# Reshaping a nanobody against a helix-turn-helix regulator

An isoleucine on one of the target's helices, right beside an aspartate, lies under a cluster of the nanobody's leucine and aromatic side chains. The target is a helix-turn-helix transcriptional regulator from Lactobacillaceae. Every structure and outcome here is a computed view of the interface, not a laboratory measurement.

Target sequence: MGISEKIKQCRKQKNLTQKDLADELHLSRKTISGWENGRGYPDIKSITQLSDIFGISVDDLLRDDNLLEHYADQDKRSLLANKIAQLHII

Starting nanobody: EVQLVESGGGLVQAGGSLRLSCAASGRTSSIFRMGWFRQAPGKERTFVARILIRLGFTYYADSVKGRFTISRDNAKNTVYLQMNSLKPEDTAIYYCAAKEYFAISPDDLYWGQGTQVTVSS

Modelled complex:
Amino acid sequence: MGISEKIKQCRKQKNLTQKDLADELHLSRKTISGWENGRGYPDIKSITQLSDIFGISVDDLLRDDNLLEHYADQDKRSLLANKIAQLHII
Amino acid sequence: EVQLVESGGGLVQAGGSLRLSCAASGRTSSIFRMGWFRQAPGKERTFVARILIRLGFTYYADSVKGRFTISRDNAKNTVYLQMNSLKPEDTAIYYCAAKEYFAISPDDLYWGQGTQVTVSS
């Protein structure tokens, strides 16, 4: 399951509204809605906070995600993958 | 910056209980989560429990689930670890840790000095 559906499922399992999650992350509700509908991607800080909020590892959060489909530039995809691997250790 | 001070460690017989406290001071409004890690002699520091300060969600290592309870008192900027049914393998230095809202690196964590817990058989 991709990250959009994972965020939605995990948020609902924690009984959080999109606004509750947005407020915790200091983001807009529109941003959360965008992530859940495939119109944006969480930045590295947000990924680590989502991991903490949902109680799952960054690896599990991103496991079945199609990261490369969200980024056309191969260099950006490689950089993101390396940053995500580094975040795994925190 | 954030300072953490642990207390409540000591010597206890197996089956007994202890309550650890971790008082935070300084820039406490920026704290996103607090938690406990422990380190036995000659071993790596391992996760025990954590709590999200605003949301109150709690998470535990499998080895302590059902025996340990993490809680918070936000008015006192203090987190507690209630440790029940203690076993000799729980013997370790227990460290309090805090993660700020904007932290993105392991170097961004704050650590206390640690408090010794010794469980005799």
């Amino acid at each position: 399951m991709g990250i959009s559906e994972k965020i939605k499922q995990c948020r609902k399992q924690k009984n959080l509204t999109q606004k509750d999650l947005a407020d915790e992350l200091h983001l807009s509700r529109k941003t959360i809605s965008g992530w859940e509908n495939g119109r944006g991607y969480p930045d590295i800080k947000s990924i680590t906070q989502l991991s903490d909020i949902f109680g799952i590892s960054v690896d599990d959060l991103l496991r079945d995600d199609n990261l490369l489909e969200h980024y056309a530039d191969q260099d950006k995809r490689s950089l993101l993958a390396n940053k995500i691997a580094q975040l795994h250790i925190i | 910056e954030v300072q953490l001070v642990e207390s409540g460690g000591g010597l206890v017989q197996a089956g007994g209980s202890l309550r650890l406290s971790c008082a935070a001071s300084g820039r406490t409004s920026s704290i996103f989560r607090m938690g406990w890690f422990r380190q036995a002699p000659g071993k790596e520091r391992t996760f025990v429990a954590r709590i999200l300060i605003r949301l109150g969600f709690t998470y535990y290592a499998d080895s302590v689930k059902g025996r340990f309870t993490i809680s918070r008192d936000n008015a006192k900027n203090t987190v507690y670890l209630q440790m029940n049914s203690l076993k000799p393998e729980d013997t370790a230095i227990y460290y309090c840790a805090a993660k700020e809202y904007f932290a993105i690196s392991p170097d961004d964590l704050y650590w206390g000095q640690g408090t010794q817990v010794t469980v005799s058989s």

Numbering is sequential along each chain, not by an antibody scheme. The isoleucine is target I53, met by binder F32, L52, L55 and F57. Target D52 forms salt bridges with binder R33 and K99, as target E24 does with binder R54. Each mutant is made from, and compared with, the baseline: the best design so far.

## 1. R33->A and Y101->R

These swaps are predicted to hurt binding badly, and the baseline stays. Binder R33 in CDR1 pairs with target D52, while Y101 in CDR3 rests against target E24 and H26. Alanine cannot form the salt bridge, and arginine replaces a flat ring with a flexible cation. The mutant has no reliable pose, so its new contacts are unknown.

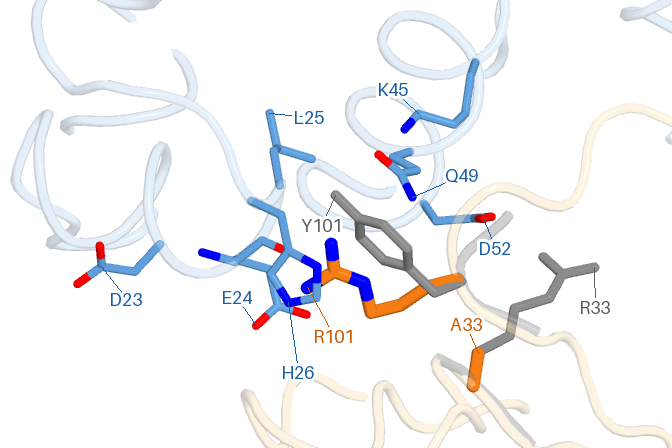
R33->A and Y101->R overlaid on the baseline pose, with old side chains gray, new ones orange, and target residues, including E24, H26 and D52, blue. Here and below, any dashes link polar atoms that lie close in one sampled model; the text counts only contacts that most of the models share.

## 2. L55->Y and Y101->E

For this pair, predicted binding is far lower. Binder L55 in CDR2 lies against target E24 and I53, where tyrosine may be too bulky. Glutamate at 101 would remove a ring and bring negative charge toward target E24. Both explanations are inferences, since the mutant cannot be placed with confidence.

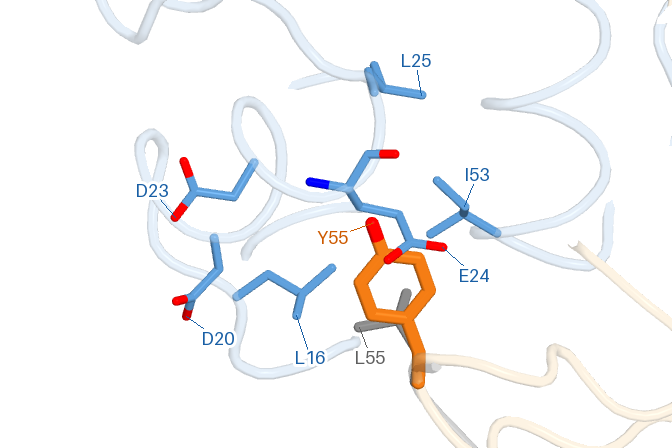
L55->Y overlaid on the baseline pose, near target L16, E24 and I53.

## 3. R54->D and K99->N

The computed effect on target engagement is a large reduction. Binder R54 in CDR2 and K99 in CDR3 offer positive charges to target E24 and D52, respectively. The swaps reverse one charge and erase the other, plausibly a poor match for these acids, though no dependable pose emerges.

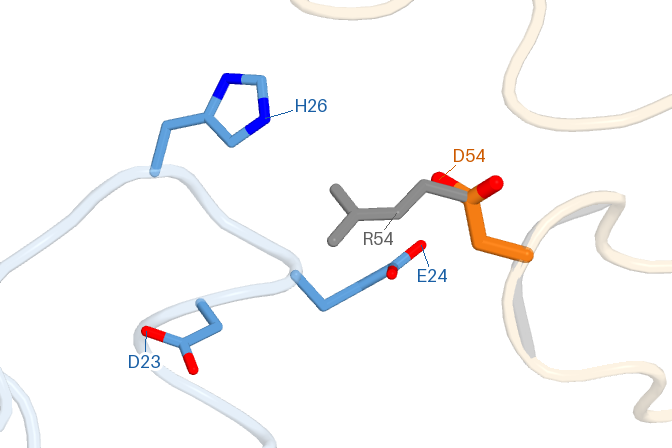
R54->D set onto the baseline pose, beside target D23, E24 and H26.

## 4. L55->F and Y101->P

The predicted affinity of this mutant trails the baseline's by a wide margin. The backbone of binder Y101 hydrogen-bonds to target Q49; proline restricts backbone shape and has no amide hydrogen, so it could disturb that arrangement. Phenylalanine meanwhile adds bulk near target I53. The pose is too uncertain to confirm either effect.

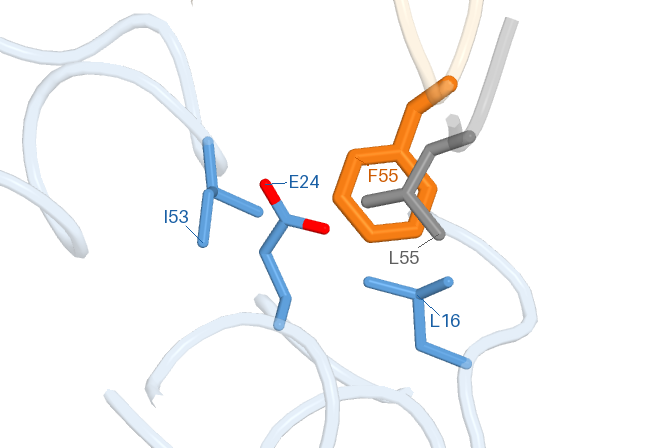
L55->F with target L16, E24 and I53.

## 5. F32->V and Y59->L

With these swaps in place, the binder is predicted to underperform the baseline severely. Binder F32 in CDR1 spans target E24, Q49, D52 and I53. Y59 in CDR2 hydrogen-bonds to target K14 and the I53 backbone. Valine has less reach, and leucine's side chain cannot hydrogen-bond, which may be why no convincing complex is modelled.

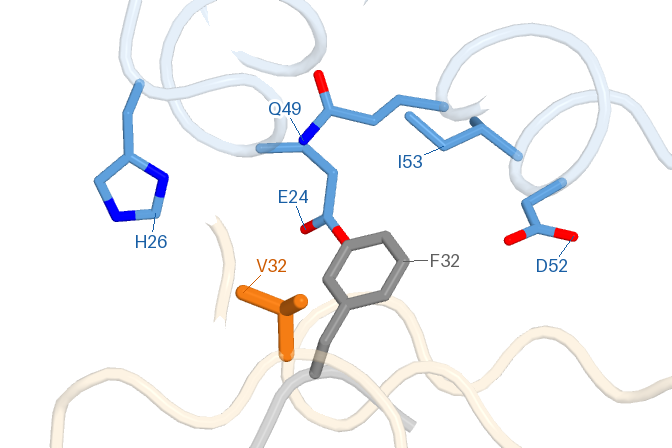
F32->V among target E24, Q49, D52 and I53.

## 6. L55->F and S105->G

Predicted affinity drops sharply, and the pose is again unresolved. Binder S105 in CDR3 only grazes target I90, so suspicion falls on the change at L55, which sits against target E24 and I53. Yet glycine can loosen a loop, so the blame cannot be assigned to phenylalanine alone.

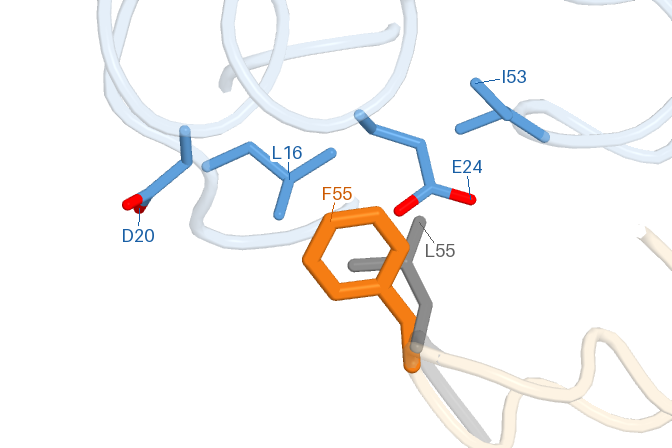
L55->F superimposed on the baseline pose, near target L16, D20, E24 and I53.

## 7. F102->Y and A103->H

In the prediction, these swaps neither help nor hurt binding appreciably, and the baseline is kept. Both sit in CDR3, at the interface's fringe. Tyrosine brushes target K45 just as phenylalanine does, and histidine adds a glancing touch of K45 to alanine's with target T48. Binder I104 loses its packing against K45. The extra bulk buys no firm contact.

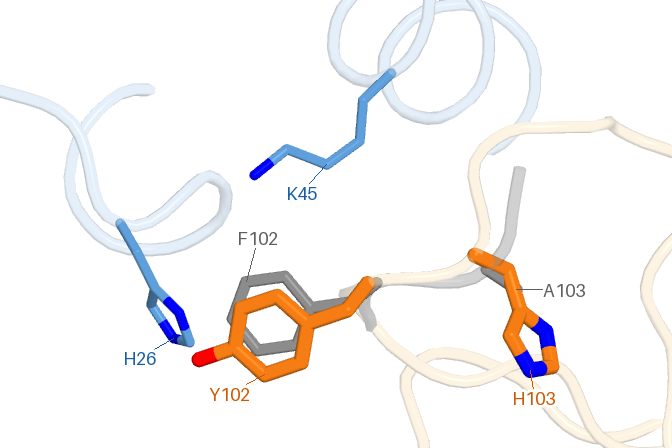
F102->Y and A103->H near target H26 and K45.

## 8. Y59->K and P106->S

For this mutant, modelled binding is lower. Binder Y59 hydrogen-bonds to target K14 and I53 and leans on F54 and G55; lysine retains only a faint touch of G55. In CDR3, serine gives up proline's contact with target I90. Either loss could contribute.

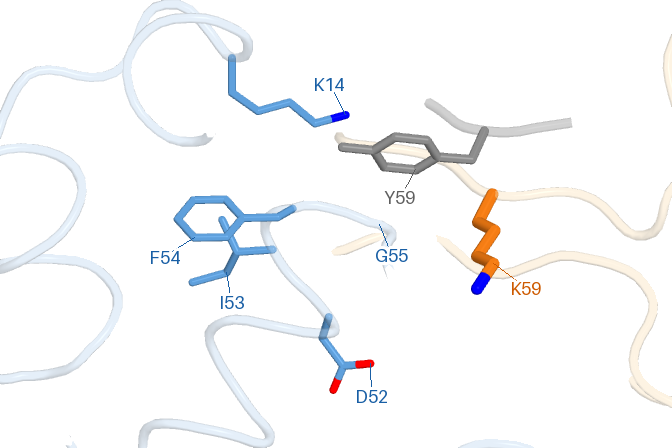
Y59->K beside target K14, I53, F54 and G55.

## 9. E100->P and I104->V

Predicted target engagement improves, and this mutant becomes the baseline. Neither residue at binder position 100 makes a lasting target contact, and valine meets target K45 as isoleucine does. Binder R33 and Y59 even lose packing against target D52 and F54, respectively, so the contacts do not explain the gain. Proline may stiffen CDR3 usefully, or shedding a negative charge may suit the acidic site.

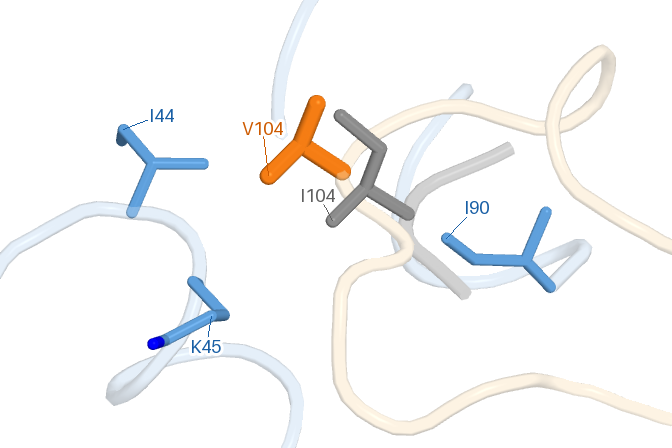
I104->V with target I44, K45 and I90.

## 10. L52->F and Y101->I

The affinity expected from these swaps falls far short of the new baseline's. Binder L52 in CDR2 fits against target D52 and I53, where phenylalanine could crowd. Isoleucine at 101 replaces the ring lying on target H26 with a branched aliphatic group. No trustworthy pose shows which matters more.

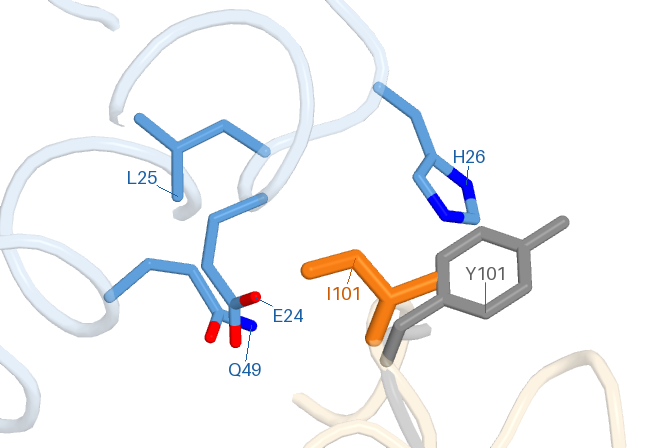
Y101->I near target E24, L25, H26 and Q49.

## 11. L52->H and L55->F

Carrying this pair, the binder is predicted to fare far worse, with no settled pose. Both binder leucines contact target I53; one becomes more polar and the other larger. Every mutant so far with a ring at 55 has done poorly, suggesting limited room, although a second swap always accompanies it.

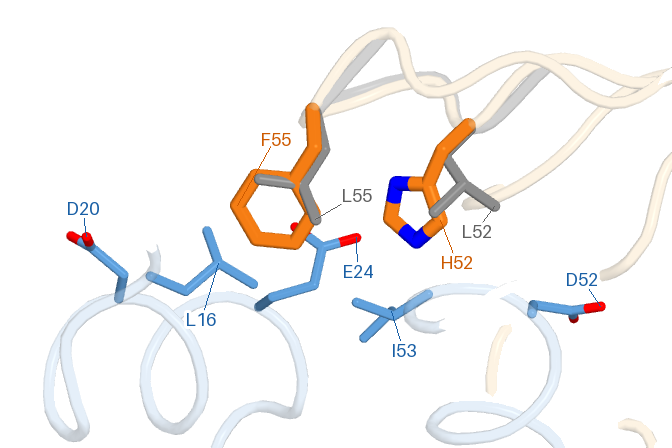
L52->H and L55->F laid over the baseline pose, near target E24, D52 and I53.

## 12. F57->W and P106->T

Computed affinity goes down steeply. Binder F57 in CDR2 nestles among target K14, L16 and I53, a space that tryptophan may overfill. P106, which in this baseline meets target Q86 and I90, loses its rigid ring. The mutant's placement is too doubtful to reveal replacement contacts.

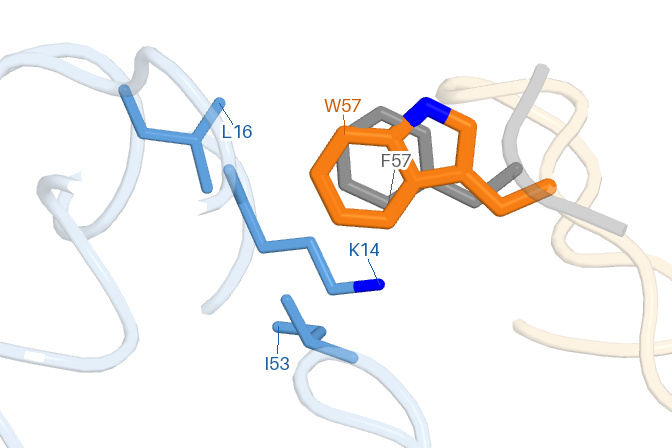
F57->W among target K14, L16 and I53.

## 13. Y101->F and F102->D

These swaps are predicted to help binding, and both enter the baseline. Binder F101 keeps tyrosine's contact with target H26 and its backbone hydrogen bond to Q49, and adds packing against L25 and Q49. Without the hydroxyl, the ring may settle more snugly. Binder D102 turns a passing touch of target K45 into a salt bridge. Binder R33 and Y59 also regain their lost packing. Either swap, or both, could underlie the gain.

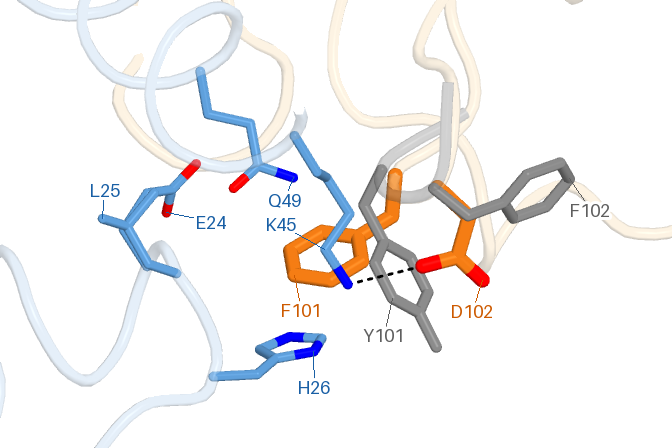
Y101->F and F102->D with target L25, H26, K45 and Q49.

## 14. R33->M and P106->S

For this pair, predicted binding is higher, and the mutant becomes the baseline. Methionine still lies against target D52 but lacks arginine's salt bridge there and its hydrogen bond to the target I90 backbone. Serine abandons proline's contacts with target Q86, I89 and I90, and binder K99 loses hydrogen bonds to target T48.

These losses do not account for an improvement. Possibly methionine covers D52 without the cost of stripping water from arginine, while K99 still supplies a countercharge.

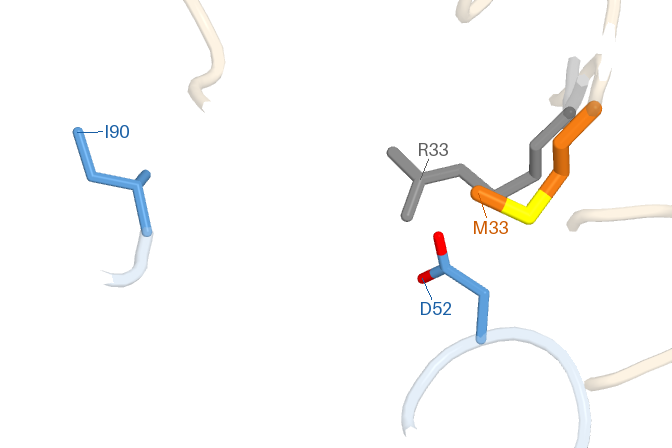
R33->M beside target D52 and I90.

## 15. R54->L and F101->R

Modelled engagement is greatly reduced relative to the baseline. Binder R54 by now only skims target D23 and E24, and leucine likewise skims E24. Arginine at 101 keeps the contact with target H26 and the backbone bond to Q49, and gains a hydrogen bond to the E24 backbone. It loses packing on L25 and Q49, however, which the new bond may not repay.

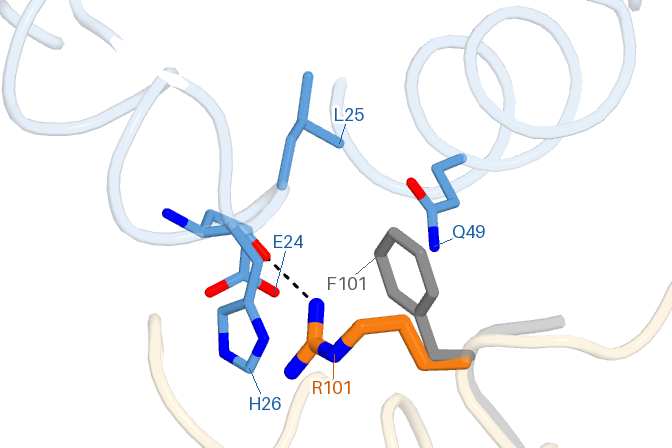
F101->R near target E24, L25, H26 and Q49, with the baseline binder laid onto the mutant's pose.

## 16. F57->L and F101->Y

The predicted affinity lags far behind the baseline's. Leucine at 57 scarcely reaches target K14 and I53 and loses L16. Tyrosine at 101 hydrogen-bonds to target E24 but no longer packs against L25 or Q49. Binder R54 gains hydrogen bonds to target D23 and H26, while binder L52 loses its packing on D52, and Y59 its bond to K14. Earlier baselines tolerate Y101, so the smaller residue at 57 probably shares the blame.

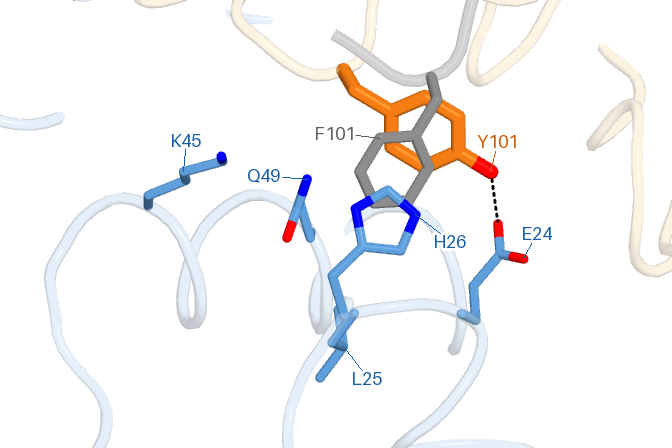
F101->Y with target E24, L25, H26 and Q49.

## 17. L55->I and F101->W

With these swaps, the binder is expected to underperform the baseline. Isoleucine keeps contact with target E24 but loses I53, a reminder that isomers differ in shape. Tryptophan retains target H26 and the backbone bond to Q49, yet forfeits packing on L25 and Q49. A new contact between binder framework residue F37 and target I89 apparently does not compensate.

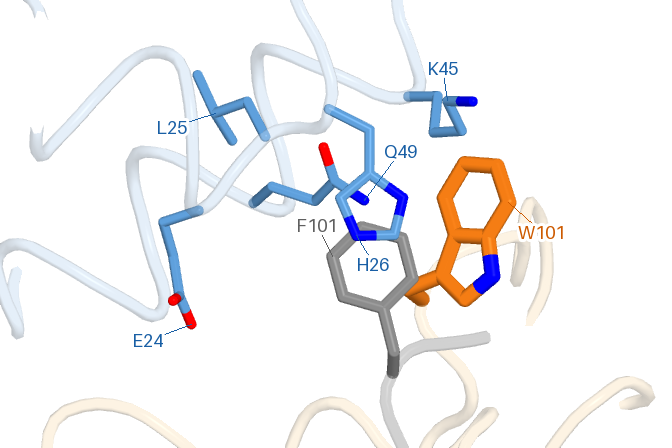
F101->W beside target L25, H26 and Q49.

## 18. F32->S and R54->H

Predicted affinity falls heavily, and no credible pose remains. Small, polar serine cannot cover the surface that binder F32 spans across target E24, Q49, D52 and I53. Because R54 makes only marginal contact in this baseline, the missing ring is the likelier cause, though it is not tested alone.

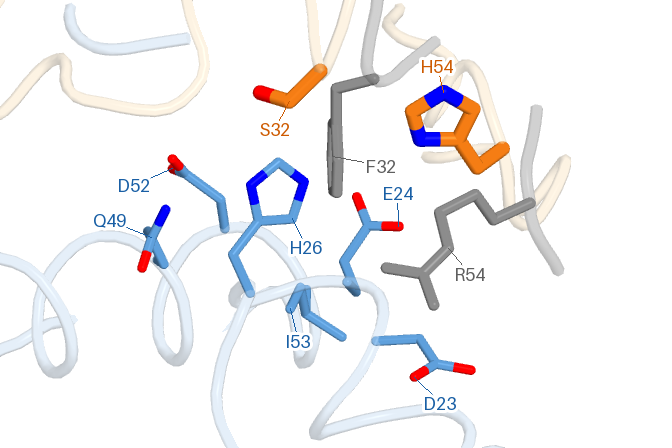
F32->S and R54->H near target D23, E24, Q49, D52 and I53.

## The resulting design

The best design is mutant 14, whose predicted binding is far better than that of the starting nanobody. It carries R33->M, E100->P, Y101->F, F102->D, I104->V and P106->S, and its interface is modelled with confidence.

Final sequence: EVQLVESGGGLVQAGGSLRLSCAASGRTSSIFMMGWFRQAPGKERTFVARILIRLGFTYYADSVKGRFTISRDNAKNTVYLQMNSLKPEDTAIYYCAAKPFDAVSSDDLYWGQGTQVTVSS

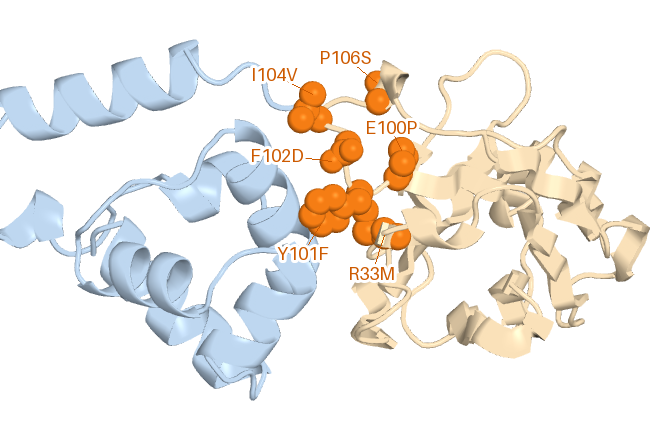
The whole final complex, with the target pale blue, the binder pale orange, and side chains that differ from the start as orange spheres.

## What this target wants

The predictions favor a closely fitted hydrophobic cover over target I53: phenylalanines at binder positions 32 and 57, leucines at 52 and 55, and a tyrosine at 59 that hydrogen-bonds to target K14 and the I53 backbone. At binder 101 they favor phenylalanine, reaching target L25, H26 and Q49.

They also favor selective charge pairing, with binder K99 against target D52 and binder D102 against target K45, while a neutral methionine serves at 33. Binder P100, V104 and S106 belong to the preferred combination, though paired swaps leave their separate contributions unknown.

The changes to avoid, as far as these predictions go, are shrinking F32, resizing F57, putting rings at 52 or 55, replacing Y59, and removing the positive charges at 54 and 99 together. At 101, charged, aliphatic or larger side chains appear only in mutants with weaker predicted binding.